# Reshaping a nanobody interface with ribosomal protein eL18

The target was large ribosomal subunit protein eL18.

Target sequence: MSSKTNPRLNDLIAELKSTSRETDADVWQDIADRLEKPRRTHAEVNLGRIERYAREEETVVVPGKVLGSGALQKNVTVAAVDFSSSAETKIDQVGETVPLEHVLEENPDGANVRVIR

Starting nanobody, numbered sequentially along the chain: ELQLVESGGGLVQAGGSLTVSCAASGFTLEYYLVGWSRQAPGKERELVAYIIFRGRTYYEDTVKGRFTISRDNAKNTLYLQMNSLKPEDTAMYYCARIKGYYSDSYYWGQGTQVTVSG

Computed backbone of the complex, before any changes:
């Protein structure tokens, strides 16, 4: 059900599904299924929530947009569909922001990945 | 301090070739989804090609087989090799860092003009 006008998101969804099949990691299929739904149902996650649930040096995946409310002091890698400018700035001060494809290529079996939604 | 600086545009005859380049600073180009867009006069900007950190590439259908995107990670530079150029390829070509997957999530350079005559 990926009839979106954004072909790059459709390519990401296909990559998530392909990676899930290759590695038997269900996490990527679960994220793909969520992203196939209308955008209004995608996650919107503030930094405060990431700070609460993430652990130091984990890779955090958000199936949606990361927003800049709250503080983040943990050193985490955050991958998402999108970031607000303030979120990107704050994360990069203590950790790093990366595109979702980066995580698929670095952690394809889902090791050390935490999904926050 | 994120900067994307395009160069290499110019006038070229139909059927010819041209390579444009984009020097990136303020981020490590290899870690991001990066690409090229173009805007012809009176038209909307359109995505031409993009590349991810493993070097996998994606192309808009109208340029497939004619254009090649590549990057040099040591120089932090993105390239677009354009072959078999047609007058309809005339446009301002913009380097982009694609920040996210929603349509308004780009950082853009200033562009470099490509004009195809004949």

All complexes described here were modelled, and the binding outcomes drawn from them are predictions rather than measurements.

## CDR3 and CDR1 along the target surface

The first mutant, Gly100Leu in the binder's CDR3, had lower predicted affinity than the starting baseline. Glycine had only grazed target Val81 and Asp82, and with leucine the binder could not be placed reliably. A bulky side chain may not have fitted beside this target loop.

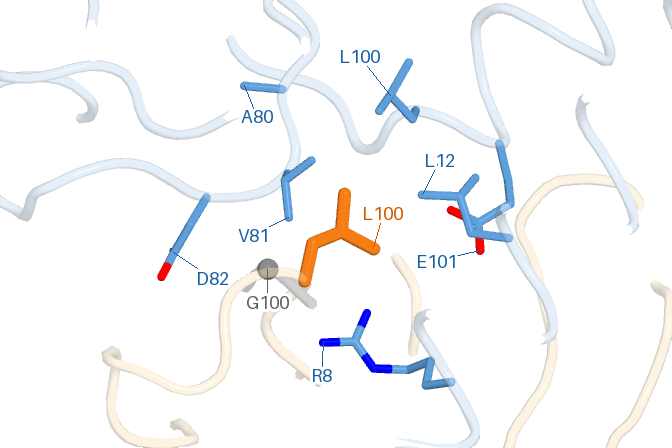
Gly100Leu laid onto the earlier pose near target Val81 and Asp82, with the old side chain gray, the new one orange and target residues blue. These views use one predicted model apiece and draw its polar contacts as dashes; a bond that most other predictions lack is treated as absent in the text.

Tyr32Gln/Tyr101Arg also weakened the modelled interaction. In CDR1, Tyr32 had hydrogen-bonded to the backbone of target Thr97 and rested on Pro99. Binder Tyr101 had nestled among target Arg8, Leu9, Leu12 and Val81 while hydrogen-bonding to Glu101. No dependable pose emerged. Arginine plausibly suited this partly hydrophobic site poorly, although neither substitution was tested alone.

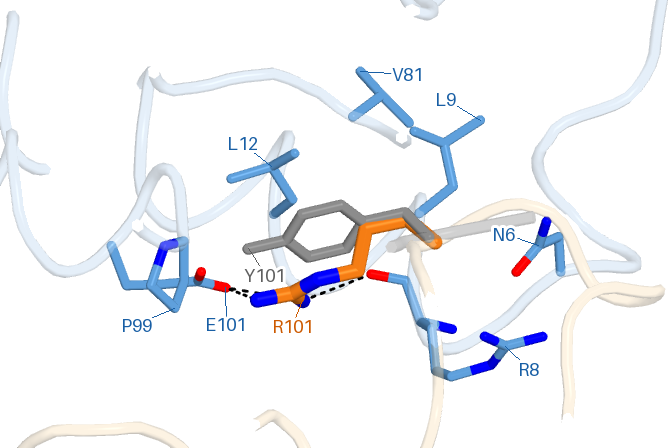
Tyr101Arg among target Arg8, Leu9, Leu12, Val81 and Glu101.

Tyr31Met in CDR1 left predicted affinity essentially unchanged and was not kept. The ring's contact with target His102 disappeared, while binder Tyr101 gained a hydrogen bond to the backbone of target Leu100, perhaps offsetting the loss.

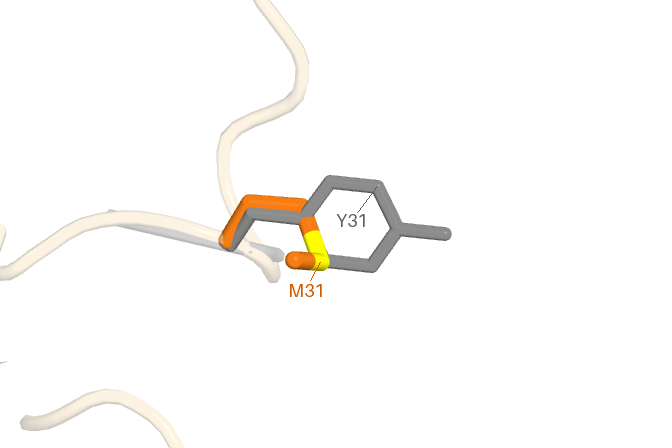
Tyr31Met, with the old binder laid onto the new pose.

Tyr107Arg in CDR3 was likewise expected to make little difference, so the baseline stood. Tyrosine had hydrogen-bonded to target Glu88, whereas arginine found no stable partner. An opposite charge nearby did not guarantee a salt bridge.

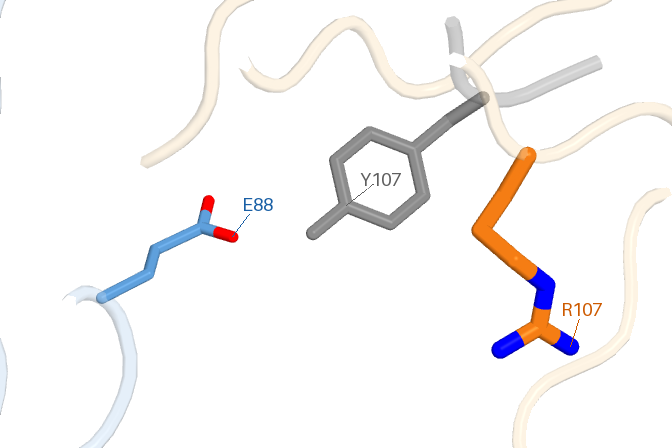
Tyr107Arg beside target Glu88.

With Gly100Ser, the modelled interaction became much stronger, and this mutant became the baseline. Serine turned glycine's glancing contact with target Asp82 into a hydrogen bond. Its small hydroxyl-bearing side chain probably reached the carboxylate without the crowding suspected for leucine. Elsewhere, binder Ile52 and Arg54 gained contacts with target Glu15 and Thr19, respectively, while binder Tyr101 lost its backbone hydrogen bond with target Val81.

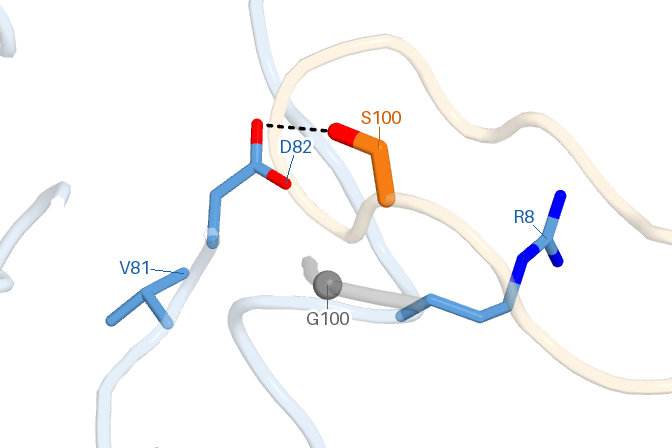
Gly100Ser near target Arg8, Val81 and Asp82.

On this serine-bearing baseline, Tyr31Pro was expected to hurt badly. Tyrosine had by now been lying against target His102 and Glu105 and hydrogen-bonding to Glu106. Proline touched only target Pro99 and His102, and several CDR2 contacts were lost. Because methionine had been tolerated earlier, the cause may have been proline's rigid backbone, or a greater role for tyrosine in this baseline.

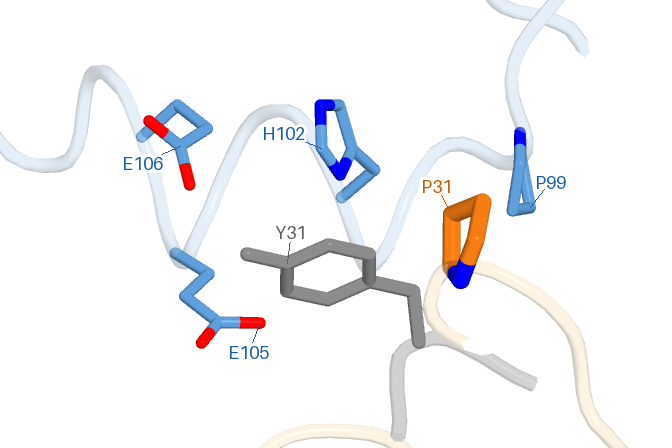
Tyr31Pro with target Pro99, His102, Glu105 and Glu106.

Predicted affinity fell steeply with Ile98Tyr/Asp104Tyr in CDR3. Position 98 barely reached target Arg8 with either side chain, but position 104 exchanged a salt bridge to that arginine for packing against target Thr5 and Pro7. The binder shifted, and its Tyr50 lost contacts with target Arg8 and Asp11. Removing the charge pair may have contributed, as may the added bulk.

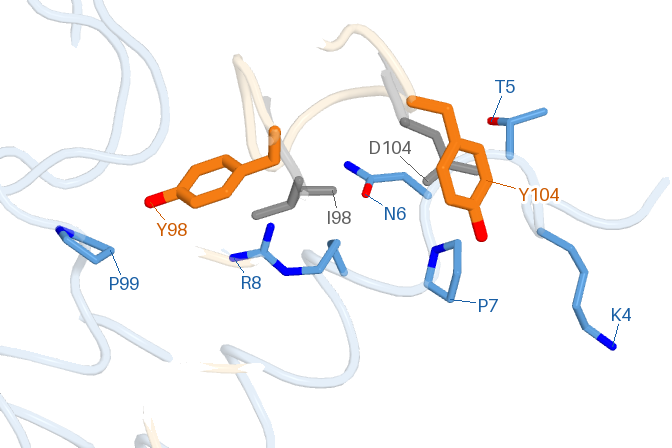
Ile98Tyr/Asp104Tyr near target Thr5, Pro7 and Arg8.

Tyr102Phe, also in CDR3, made the modelled interaction weaker. Tyrosine had contacted target Arg39, His42, Gly64, Val81 and Asp82, with a hydrogen bond to His42. Phenylalanine gained target Leu9 but lost that bond and the Gly64 and Asp82 contacts. An aromatic ring here may have needed its hydroxyl to sit well among polar neighbours.

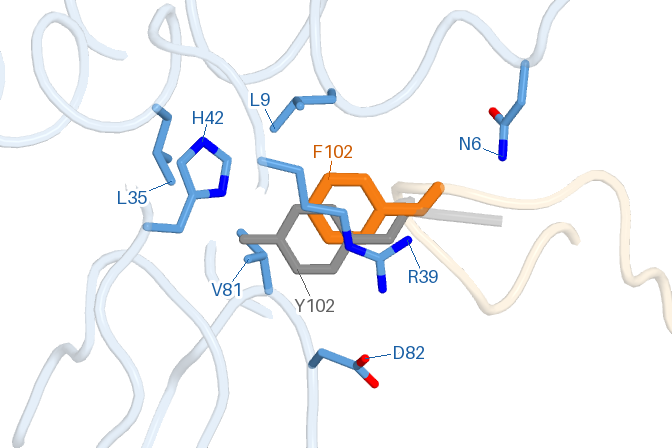
Tyr102Phe among target Leu9, Arg39, His42, Val81 and Asp82.

The Tyr31Leu/Tyr106Asn mutant had far lower predicted affinity. Leu31 kept none of tyrosine's contacts with the target helix bearing His102, Glu105 and Glu106. In CDR3, Asn106 only brushed target Arg8, to which Tyr106 had hydrogen-bonded, and the pose moved. Both replacements shortened the binder's reach, but their effects could not be separated.

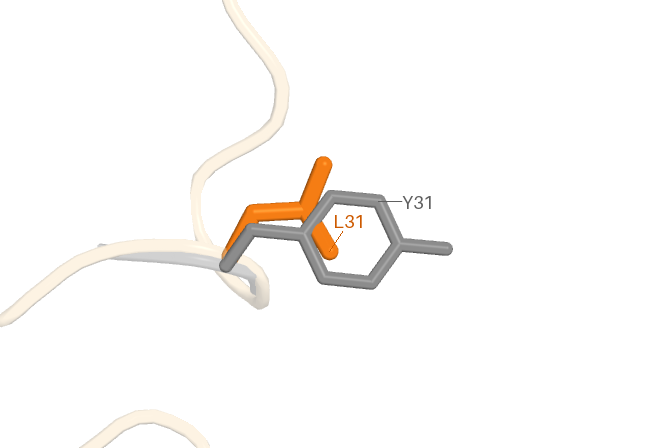
Tyr31Leu, with the old binder superimposed on the new pose.

## The middle of CDR3

Tyr101Pro/Tyr102Leu greatly weakened the modelled interaction. Both rings were removed from their sites around target Val81, and no reliable pose remained. Proline lacks a backbone NH and restricts loop shape, so it may also have disrupted the backbone hydrogen bond from binder position 101 to target Asn6.

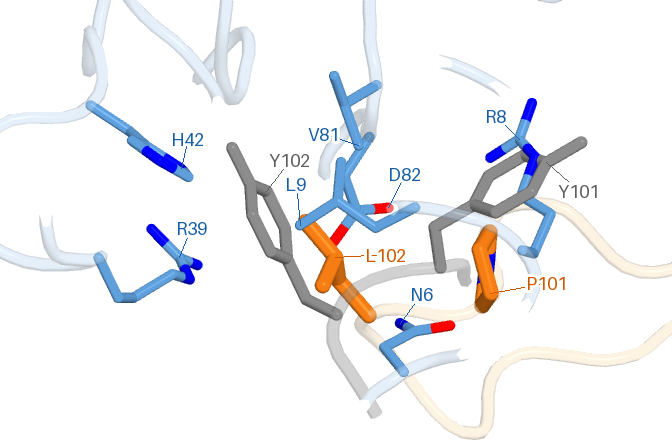
Tyr101Pro/Tyr102Leu near target Asn6, Arg8, Arg39, His42 and Val81.

Arg54Gly/Tyr101Lys was also expected to hurt severely. In CDR2, Arg54 had formed salt bridges with target Glu15 and Glu22 and a hydrogen bond to Thr19. Glycine had no side chain to offer these partners, while lysine put a flexible, charged chain where a ring had met the target's leucines. The complex could not be modelled with confidence, and either change could have been responsible.

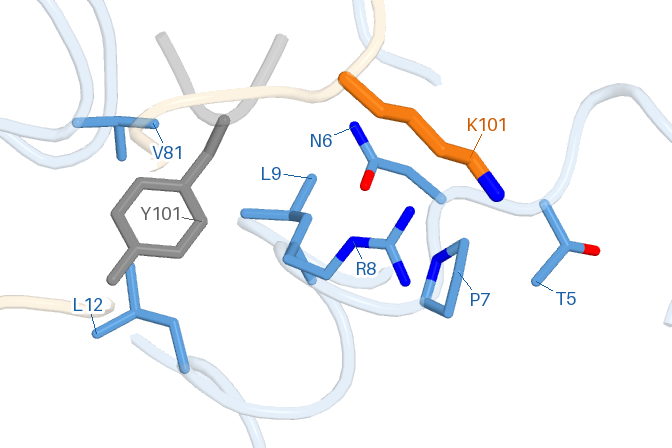
Tyr101Lys laid onto the earlier pose near target Asn6, Arg8, Leu9, Leu12 and Val81.

On its own, Tyr102Leu raised predicted affinity and joined Ser100 in the baseline. Leucine gave up the hydrogen bond to target His42 but still packed against His42, Gly64 and Val81, and its backbone hydrogen-bonded to target Arg39. The hydroxyl was therefore dispensable: a smaller, branched side chain apparently let the loop settle as phenylalanine had not. This also pointed to proline as the likely problem in Tyr101Pro/Tyr102Leu.

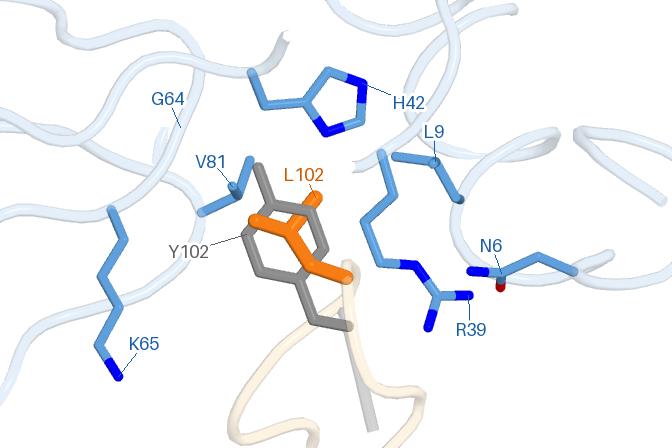
Tyr102Leu among target Arg39, His42, Gly64 and Val81.

## CDR2 and the acidic face of a target helix

Ile52Leu/Ser103Thr lowered predicted affinity sharply. Leu52 lay against target Asp11 and Glu15 as isoleucine had, and CDR3 position 103 remained at the fringe of target Arg39. Binder Leu102 lost its contact with target His42, but the contacts did not explain so large a drop.

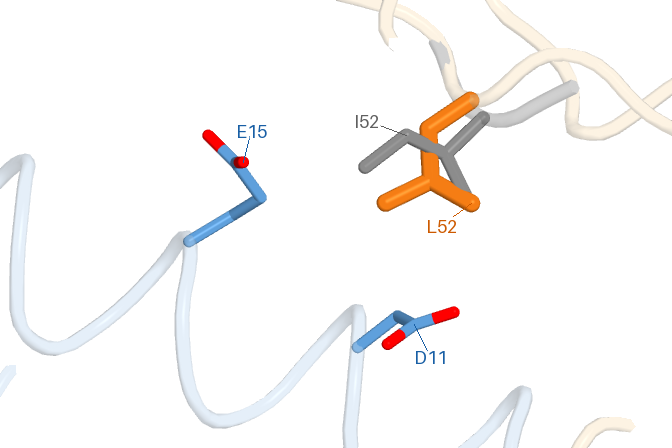
Ile52Leu beside target Asp11 and Glu15.

Ile52Leu/Arg56Asn was expected to help, and both substitutions entered the baseline. Leu52 kept target Asp11 but left Glu15, while Asn56 lightly touched Asp11, replacing an arginine with no steady partner. The binder repositioned: its Tyr31 gained a backbone hydrogen bond to target Arg8 and contact with Pro99, while its Tyr50 let go of target Arg8 and Asp11. The benefit may have come from this rearrangement. Since Leu52 appeared in pairs with opposite outcomes, it could not be credited alone.

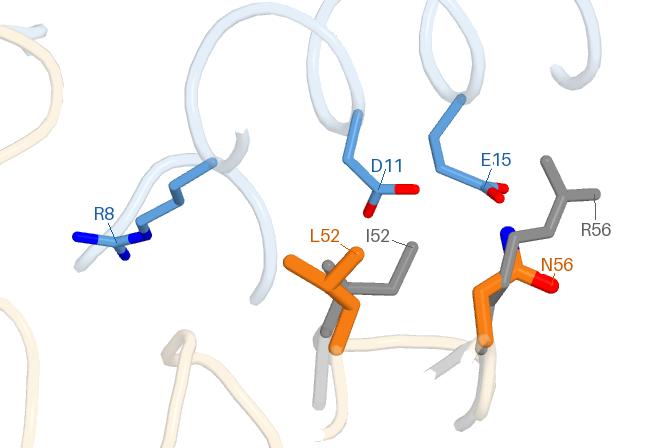
Ile52Leu/Arg56Asn near target Arg8, Asp11 and Glu15.

## Around the target's amino terminus

With Tyr106Ala, the modelled interaction became much weaker. Tyrosine had only skimmed target Met1, and alanine made no lasting contact. The pose nevertheless shifted, undoing binder Tyr31's new contacts with target Arg8 and Pro99. The ring may have supported CDR3's shape, which would also fit the earlier mutant containing Asn106.

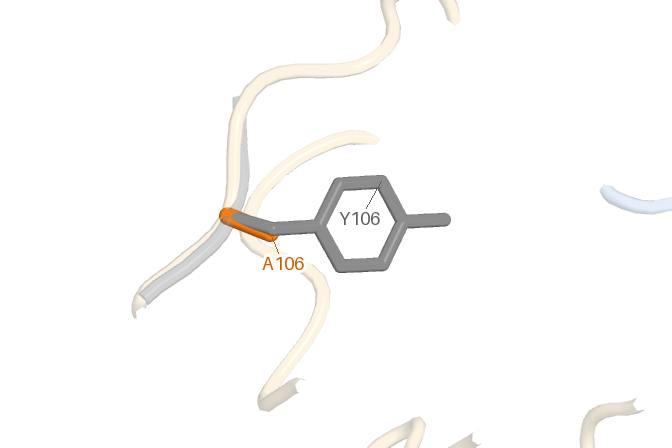
Tyr106Ala, with the old binder overlaid on the new pose.

Leu52Tyr/Ile98Ser gave far lower predicted affinity. Tyr52 added contact with target Arg8 and a hydrogen bond to Asp11. However, Ile98 had packed against target Asn6 and Arg8, and serine scarcely reached Asn6. The lost packing may have outweighed the gains, though the larger residue at 52 could also have been costly.

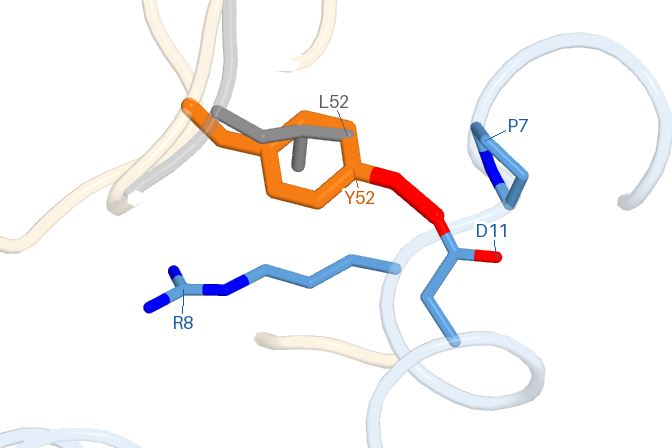
Leu52Tyr near target Pro7, Arg8 and Asp11, with the old binder laid onto the new pose.

Leu102Asp/Asp104Gln was expected to hurt greatly. Leu102 had rested against target Arg39 and Asp82, while Asp104 had only marginal contact with target Ser3 and Asn6. The mutant yielded no trustworthy pose. Replacing nonpolar packing with a carboxylate near target Asp82 was a plausible cause, although it was not isolated.

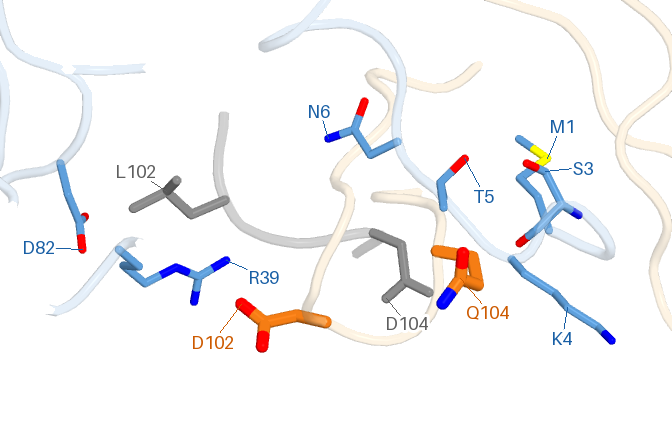
Leu102Asp/Asp104Gln laid onto the earlier pose near target Ser3, Asn6, Arg39 and Asp82.

## The whole interface

The best design carried Ile52Leu/Arg56Asn/Gly100Ser/Tyr102Leu. Its predicted affinity was far higher than the starting nanobody's, and its interface was modelled with confidence.

Final sequence: ELQLVESGGGLVQAGGSLTVSCAASGFTLEYYLVGWSRQAPGKERELVAYILFRGNTYYEDTVKGRFTISRDNAKNTLYLQMNSLKPEDTAMYYCARIKSYLSDSYYWGQGTQVTVSG

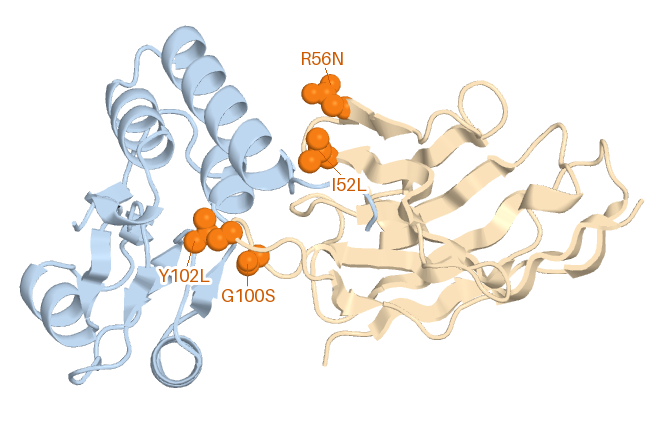
The final complex, with the target pale blue, the binder pale orange and side chains differing from the start as orange spheres.

The predictions favored an interface centred on binder positions 100 to 102. Position 100 did best with a small polar residue: serine first bonded to target Asp82 and, in the final pose, through its backbone to target Asn6. Tyr101 supplied a ring against target Leu9, Leu12 and Val81, plus hydrogen bonds to Arg8 and Glu101. At binder position 102, beside target Arg39, leucine was preferred over either aromatic residue tried.

Around this core, the favored binder kept Tyr31 against the target's His102 helix, hydrophobic Ile98 by target Asn6 and Arg8, and positively charged Arg54 opposite target Glu15, although the evidence for the latter two came from paired substitutions. It also retained Tyr106 despite little direct contact, and took Leu52 together with Asn56. The predictions argued against bulk at 100, proline at 31 and truncation at 106 and, less directly, against proline or positive charge at 101 and negative charge at 102.